Mutating an antibody Fv against Nosema coiled-coil domain-containing protein 94

The surface covered by this antibody Fv on coiled-coil domain-containing protein 94 from Nosema was made of short strands, their adjoining loops and a stretch of helix. It mixed lysines and glutamates with hydrophobic side chains. Nothing was measured in the laboratory: all structures and effects on binding were computed.

Target sequence: MQSKGRKKSSYAPHSVRFATPFTIKCTKCGEYIVKNKRHNALKEVAVGEAFHDVQSFRFYIKCVNCKITMSIKTKPEWGEYVTEIGCVRVDKAQSEILESKESARDSLIEYEKELEALKKDVYSIMDSENYL

Starting Fv: VH: EVKLHQSGAELVNPGASVKISCKAPGYSLTRSFFEWVKQRPGHGLEWIGEILTRYGQANYNEKFKDKATFTADTSSNTAYMQLSSLTSDDSAVYYCAKPPFDYWGQGTTVTVSS VL: DIELTQSPSSMYASLGERVTITCKASQDIYGNVNWFQQKPGKSPKTLIYHAEELQDGVPSRFSGSGSGQDYSLIISSLEFEDMGIYYCLQNGELSVTFGGGTKLELK

Here is the predicted structure of the unmutated complex.
Amino acid sequence: MQSKGRKKSSYAPHSVRFATPFTIKCTKCGEYIVKNKRHNALKEVAVGEAFHDVQSFRFYIKCVNCKITMSIKTKPEWGEYVTEIGCVRVDKAQSEILESKESARDSLIEYEKELEALKKDVYSIMDSENYL
Amino acid sequence: EVKLHQSGAELVNPGASVKISCKAPGYSLTRSFFEWVKQRPGHGLEWIGEILTRYGQANYNEKFKDKATFTADTSSNTAYMQLSSLTSDDSAVYYCAKPPFDYWGQGTTVTVSS
Amino acid sequence: DIELTQSPSSMYASLGERVTITCKASQDIYGNVNWFQQKPGKSPKTLIYHAEELQDGVPSRFSGSGSGQDYSLIISSLEFEDMGIYYCLQNGELSVTFGGGTKLELK
Repeated sequence: MQSKGRKKSSYAPHSVRFATPFTIKCTKCGEYIVKNKRHNALKEVAVGEAFHDVQSFRFYIKCVNCKITMSIKTKPEWGEYVTEIGCVRVDKAQSEILESKESARDSLIEYEKELEALKKDVYSIMDSENYL
Repeated sequence: EVKLHQSGAELVNPGASVKISCKAPGYSLTRSFFEWVKQRPGHGLEWIGEILTRYGQANYNEKFKDKATFTADTSSNTAYMQLSSLTSDDSAVYYCAKPPFDYWGQGTTVTVSS
Repeated sequence: DIELTQSPSSMYASLGERVTITCKASQDIYGNVNWFQQKPGKSPKTLIYHAEELQDGVPSRFSGSGSGQDYSLIISSLEFEDMGIYYCLQNGELSVTFGGGTKLELK
């Protein structure tokens, strides 16, 4: 049977898309990474940190601004995540403020996309008339 | 290269306030933050806190939350720390630093007169 | 807050000697340790960040090691210019703390 080989290969480090479980702050540049933003991450088993038969996993992400490596690890004994190197968890009150500001920025980006799409429609109409 | 330049020495009366500046012309305030540190003779280094200027966020050491207030002016690339209700225990050298404490200002000596 | 216990508080060492300064944290800090040198009348200067990463412009005789709660700064061969006070710092949580310092003097 081939199942044992697949189990061993599934423990190897590999790339995943990782949604941050809480807001973190980069300890080098201070950039915030807001809760639930998805990032490319390297996932690995945190060897020697299992709780009973439940594995602990470590996720490495890069700071979006200064590119240092940050790590976040699962704590199976408590069913939660903890920060390791390069980042710290922001408290809930600060996280809510930052999430609100990020939402406002996203709305502005969406408005700018709509405006650009409208400009393209106008140019398409003008080009059509000029070809006549 | 980042160079941090702090305002000059201050001699102040008890109960007054003082505002220390830290200029960082080669360091963008919109992408990072400043650390503030206190050093008294015989007491080593104490972290006062930090200000993250992009979001207007400050994180204070609990010991200093009623003593220090951080502000910043991104147009002049300057961070500020105000110390209030000064006592003799506030006489110290105060440093600003660029995270992760890889560059330090020259220090500002505050002396609270008796 | 995470407490950092630095050892020794002071020491004498000879030129060319290997010097080790230790920093013990009250809890796991996952390598979130910086080391600084401060000479009399001067600002602190960063030597090591993230426990083992040498800061640009710092001589290679300086190195850092450790994991968990236990970290060390190592000077492989002491030079005259290495006299001063050495501090560790942790930033493994939002509240930053410093060690008490180690005064390094030549014999």

HC and LC mark the binder's heavy and light chains, each numbered sequentially rather than by an antibody convention. At the start, HC E50 formed a salt bridge with target K25, HC F33 lay against target K25 and G30, and HC Y55 reached the target helix at L98 and K101. LC Y30, N32 and H50 covered the region around target E84 and I85. Each design was made from, and compared with, the best so far, called the reference.

1. HC P99G and LC V96Y together were predicted to make binding stronger. LC V96, in CDR-L3, had made no consistent contact, whereas the longer tyrosine hydrogen-bonded to target K25. HC position 99 only grazed target K28 as either proline or glycine. Nearby, HC F33 moved from target K25 to K28, and LC L94 met target V88. The new hydrogen bond offered a plausible explanation, but glycine could also have relaxed CDR-H3, so neither mutation could be credited alone. Both were carried forward.

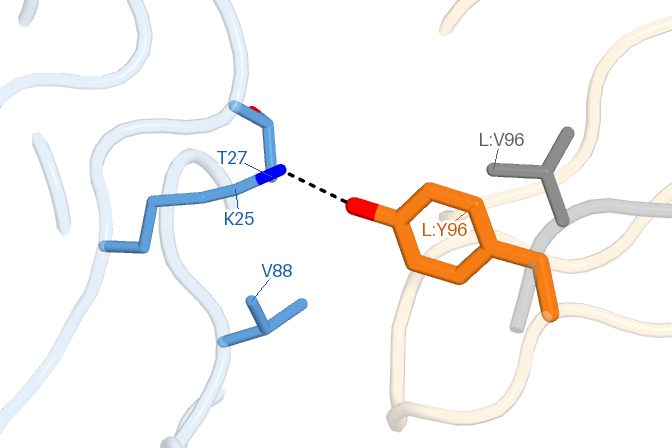
LC V96Y beside target K25, T27 and V88, with the old side chain gray, the new one orange and target residues blue. Only one of the repeated predictions is pictured each time, with dashes for its possible hydrogen bonds; the description keeps to bonds found in a majority of the models.

2. The predicted consequence of HC F33S was weakened binding. In CDR-H1, the phenylalanine had covered target K28, C29 and G30, while serine merely brushed target K25. Salt bridges appeared from HC R31 to target E31 and from HC E35 to target K25, but several CDR-H2 contacts disappeared. The new charge pairs apparently could not make up for the lost packing, and phenylalanine stayed.

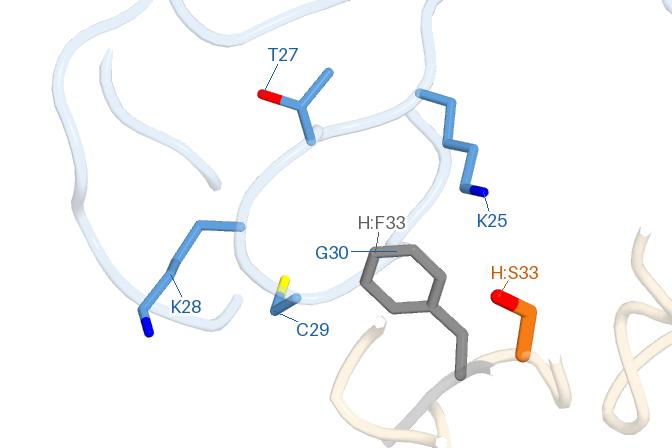
HC F33S with target K25, T27, K28, C29 and G30.

3. Following HC R31K, modelled affinity was maintained at about the level of the reference. This CDR-H1 arginine had no stable partner, and lysine came only to the edge of target C29. Exchanging positive side chains at a loosely engaged position seemed to matter little, and the mutation was not kept.

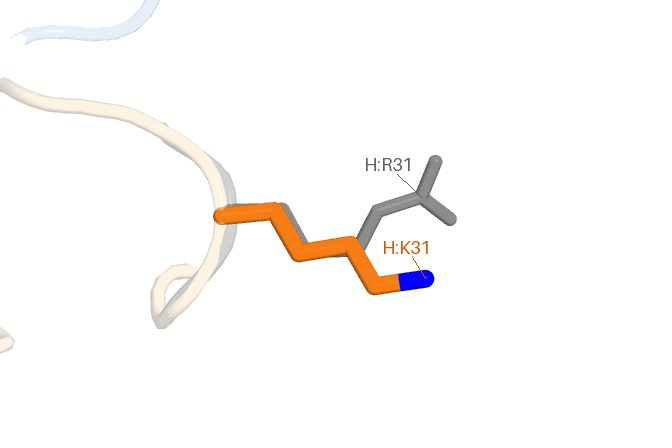
HC R31K, with no target residue close enough to be drawn.

4. In comparison to the reference, the design carrying HC A58T showed essentially no change in predicted affinity. The CDR-H2 alanine had made a backbone hydrogen bond to target Q94, whereas threonine made only glancing contact there. That bond therefore appeared to contribute little. The reference was unchanged.

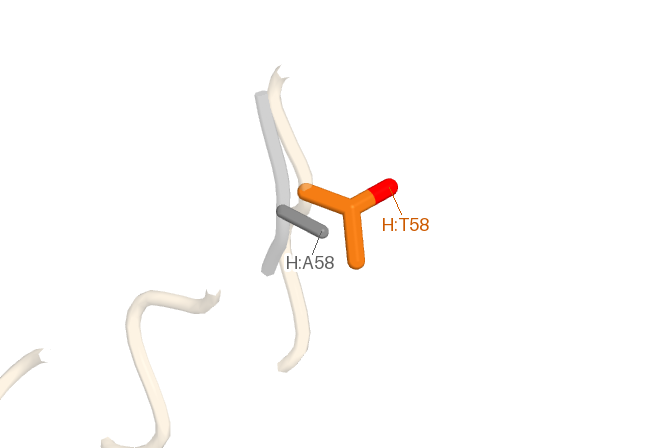
HC A58T, with no target residue within drawing distance.

5. The LC Y30L form was predicted to grip the target far less tightly. The CDR-L1 tyrosine had rested against target K73, V82 and E84, but leucine only skimmed target K73, T83 and E84. A flat aromatic ring can lie along the carbon stems of charged side chains, and the shorter, branched leucine probably lacked the reach and shape to do so. Tyrosine was retained.

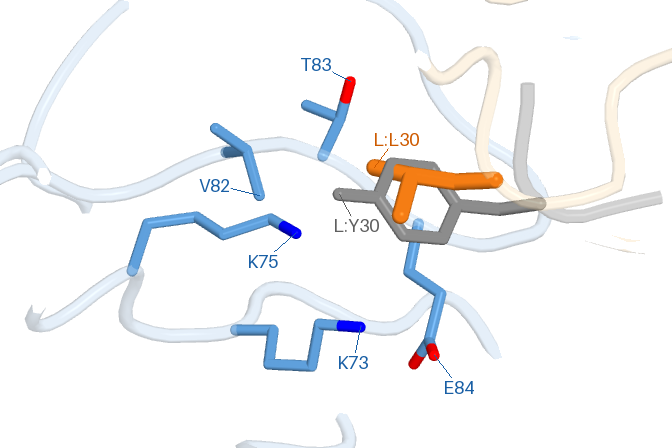
LC Y30L with target K73, K75, V82, T83 and E84.

6. Relative to the reference, HC Y55F with HC G99L was expected to bind much worse. In CDR-H2, HC Y55 had hydrogen-bonded to target E31; phenylalanine, lacking the hydroxyl, lay instead against target L98 and K101. The CDR-H3 leucine scarcely reached target K28 and C29. The binder also shifted, taking HC F33 off those same two residues. Either the missing hydroxyl or the added bulk in CDR-H3 could have been responsible, and neither mutation was kept.

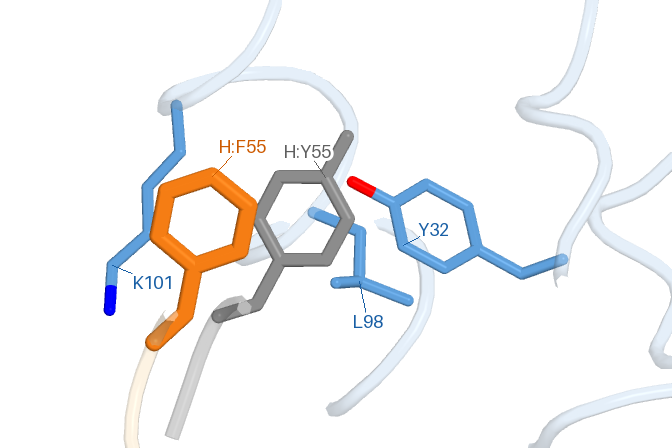
HC Y55F with target Y32, L98 and K101, the old binder laid onto the new pose.

7. On this prediction, HC A58V made binding about the same. Like threonine before it, valine gave up the backbone hydrogen bond and only grazed target Q94. The position thus seemed to tolerate a small branched side chain, polar or not, without profiting from it. Alanine remained.

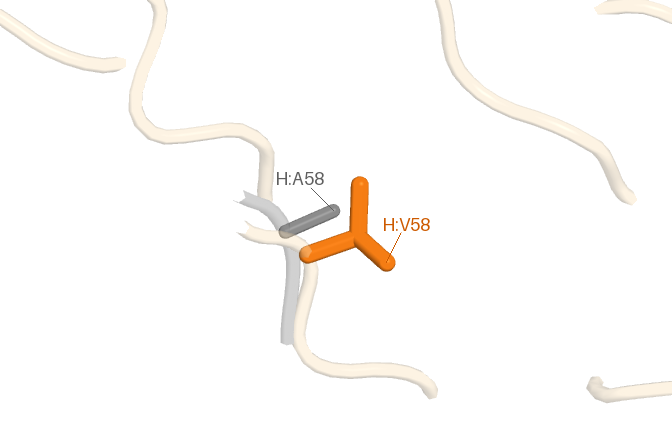
HC A58V, with no target residue near enough to show.

8. The computed consequence of LC Y30M was greatly weakened binding. Methionine kept contact with target E84 but lost the tyrosine's packing against target K73 and V82. A flexible hydrophobic chain appeared to be no better a substitute for the ring than a branched one, and the reference stood.

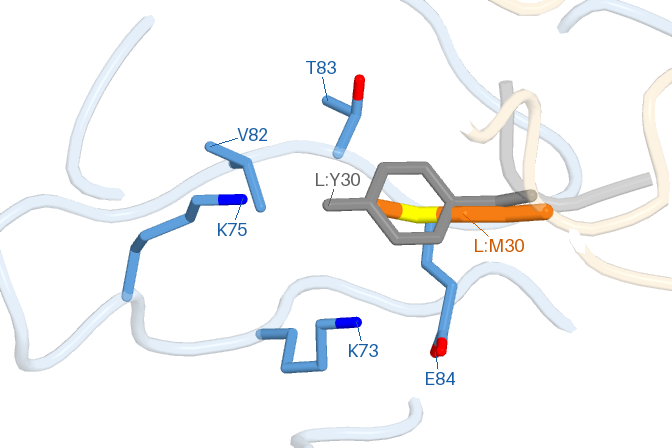
LC Y30M with target K73, K75, V82, T83 and E84.

9. Predicted affinity following HC Q57L held near that of the reference. Leucine preserved this CDR-H2 residue's contacts with target Y32 and L98 but could not reproduce its hydrogen bond to target Q94. Surface hydrogen bonds compete with water, which may explain why the loss cost so little. Glutamine was kept.

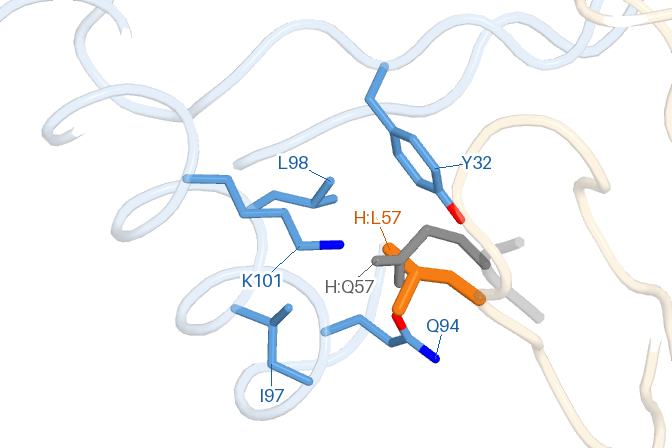
HC Q57L with target Y32, Q94, I97, L98 and K101.

10. Compared with the reference, the design carrying LC Y30R showed a loss of predicted affinity. Arginine lay against target E84 and hydrogen-bonded to the backbone of target T83 and E84, while HC Y55 gained contact with target L98. These additions may have made the loss milder than with leucine or methionine. Still, none of the three replacements packed against target K73 and V82, and tyrosine stayed.

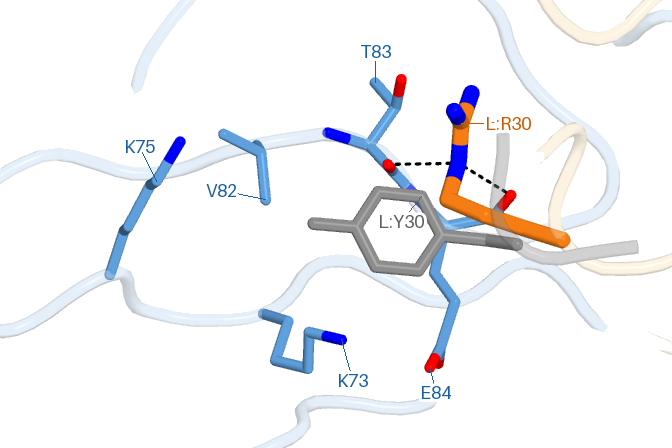
LC Y30R with target K73, K75, V82, T83 and E84.

11. The LC G92M form gripped the target much less tightly in the prediction. The CDR-L3 glycine had sat just within reach of target T83, C87 and V88. With methionine, the binder could not be placed reliably, so no new contacts were available to explain the result. Crowding or a disturbed loop shape was possible, and the mutation was dropped.

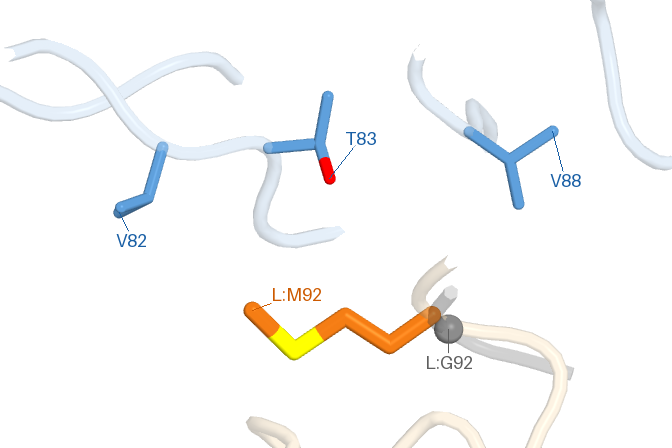
LC G92M with target V82, T83 and V88.

12. Relative to the reference, HC P100M was expected to bind better. The CDR-H3 proline had leaned on target K28, whereas methionine reached target T27 and G30. The binder shifted: HC F33 left target K28, C29 and G30, and HC R31 gained a salt bridge with target E31 and a backbone-to-backbone hydrogen bond with target Y32. The longer, flexible side chain may have fitted this target loop better, although its own contacts could not be separated from the wider rearrangement. This design became the reference.

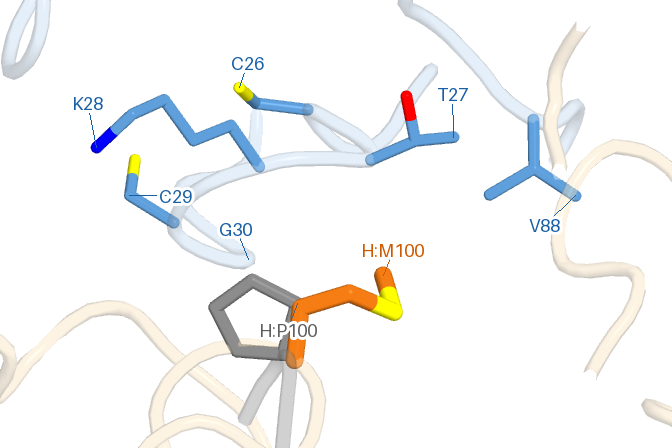
HC P100M with target C26 through G30 and V88, the old binder laid onto the new pose.

13. LC Q55E was predicted to make binding stronger. The CDR-L2 glutamine had hardly met target K28, but glutamate formed a salt bridge with it. Since the two side chains are nearly the same size, the added negative charge was the likely cause. Elsewhere, HC F33, L52 and Y55 gained contacts with target V90, Q94 and I97, respectively, while HC R31 lost its backbone-to-backbone bond. The mutation was carried forward.

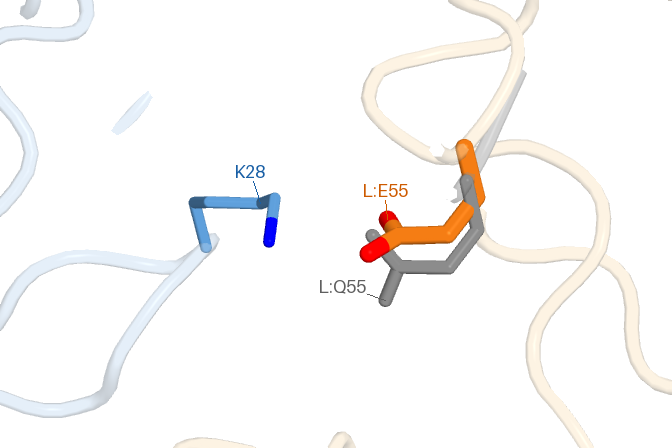
LC Q55E with target K28.

14. The modelled consequence of LC Y49Q was much weaker binding. This framework tyrosine had lain against target K28, which glutamine only brushed. HC F33 also lost contact with target Y32 and V90, and HC L52 with target Q94. The ring probably supported the lysine's carbon stem while its charged tip engaged acidic partners. Tyrosine was retained.

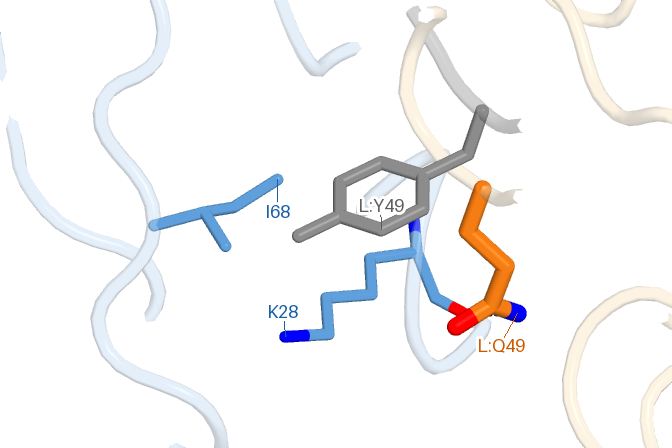
LC Y49Q with target K28 and I68.

The best overall was design 13, which carried HC P99G, HC P100M, LC Q55E and LC V96Y. It was predicted to bind far better than the starting Fv, and its interface was modelled with confidence.

Final Fv: VH: EVKLHQSGAELVNPGASVKISCKAPGYSLTRSFFEWVKQRPGHGLEWIGEILTRYGQANYNEKFKDKATFTADTSSNTAYMQLSSLTSDDSAVYYCAKGMFDYWGQGTTVTVSS VL: DIELTQSPSSMYASLGERVTITCKASQDIYGNVNWFQQKPGKSPKTLIYHAEELEDGVPSRFSGSGSGQDYSLIISSLEFEDMGIYYCLQNGELSYTFGGGTKLELK

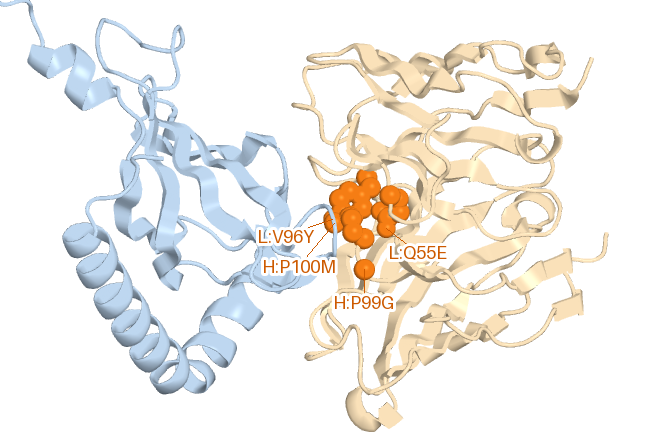
The whole final complex, with the target pale blue, the binder pale orange and side chains that differ from the start as orange spheres.

Against this target, the predictions favored acidic and aromatic partners for two lysines. Target K28 paired with LC E55 and HC D102 and rested against LC Y49. Target K25 paired with HC E35 and E50 and hydrogen-bonded to LC Y96, a residue introduced only together with HC G99. The predictions also favored methionine at HC 100, against target K25, T27, C29 and G30, and aromatic rings at HC 33 and LC 30. The mutations tried at HC 31, 57 and 58 were neutral, although all preceded the shift in pose that came with HC P100M. The changes to avoid, on these predictions, were removing the rings at HC 33, LC 30 or LC 49, placing a bulky side chain such as methionine at LC 92, and combining HC Y55F with HC G99L.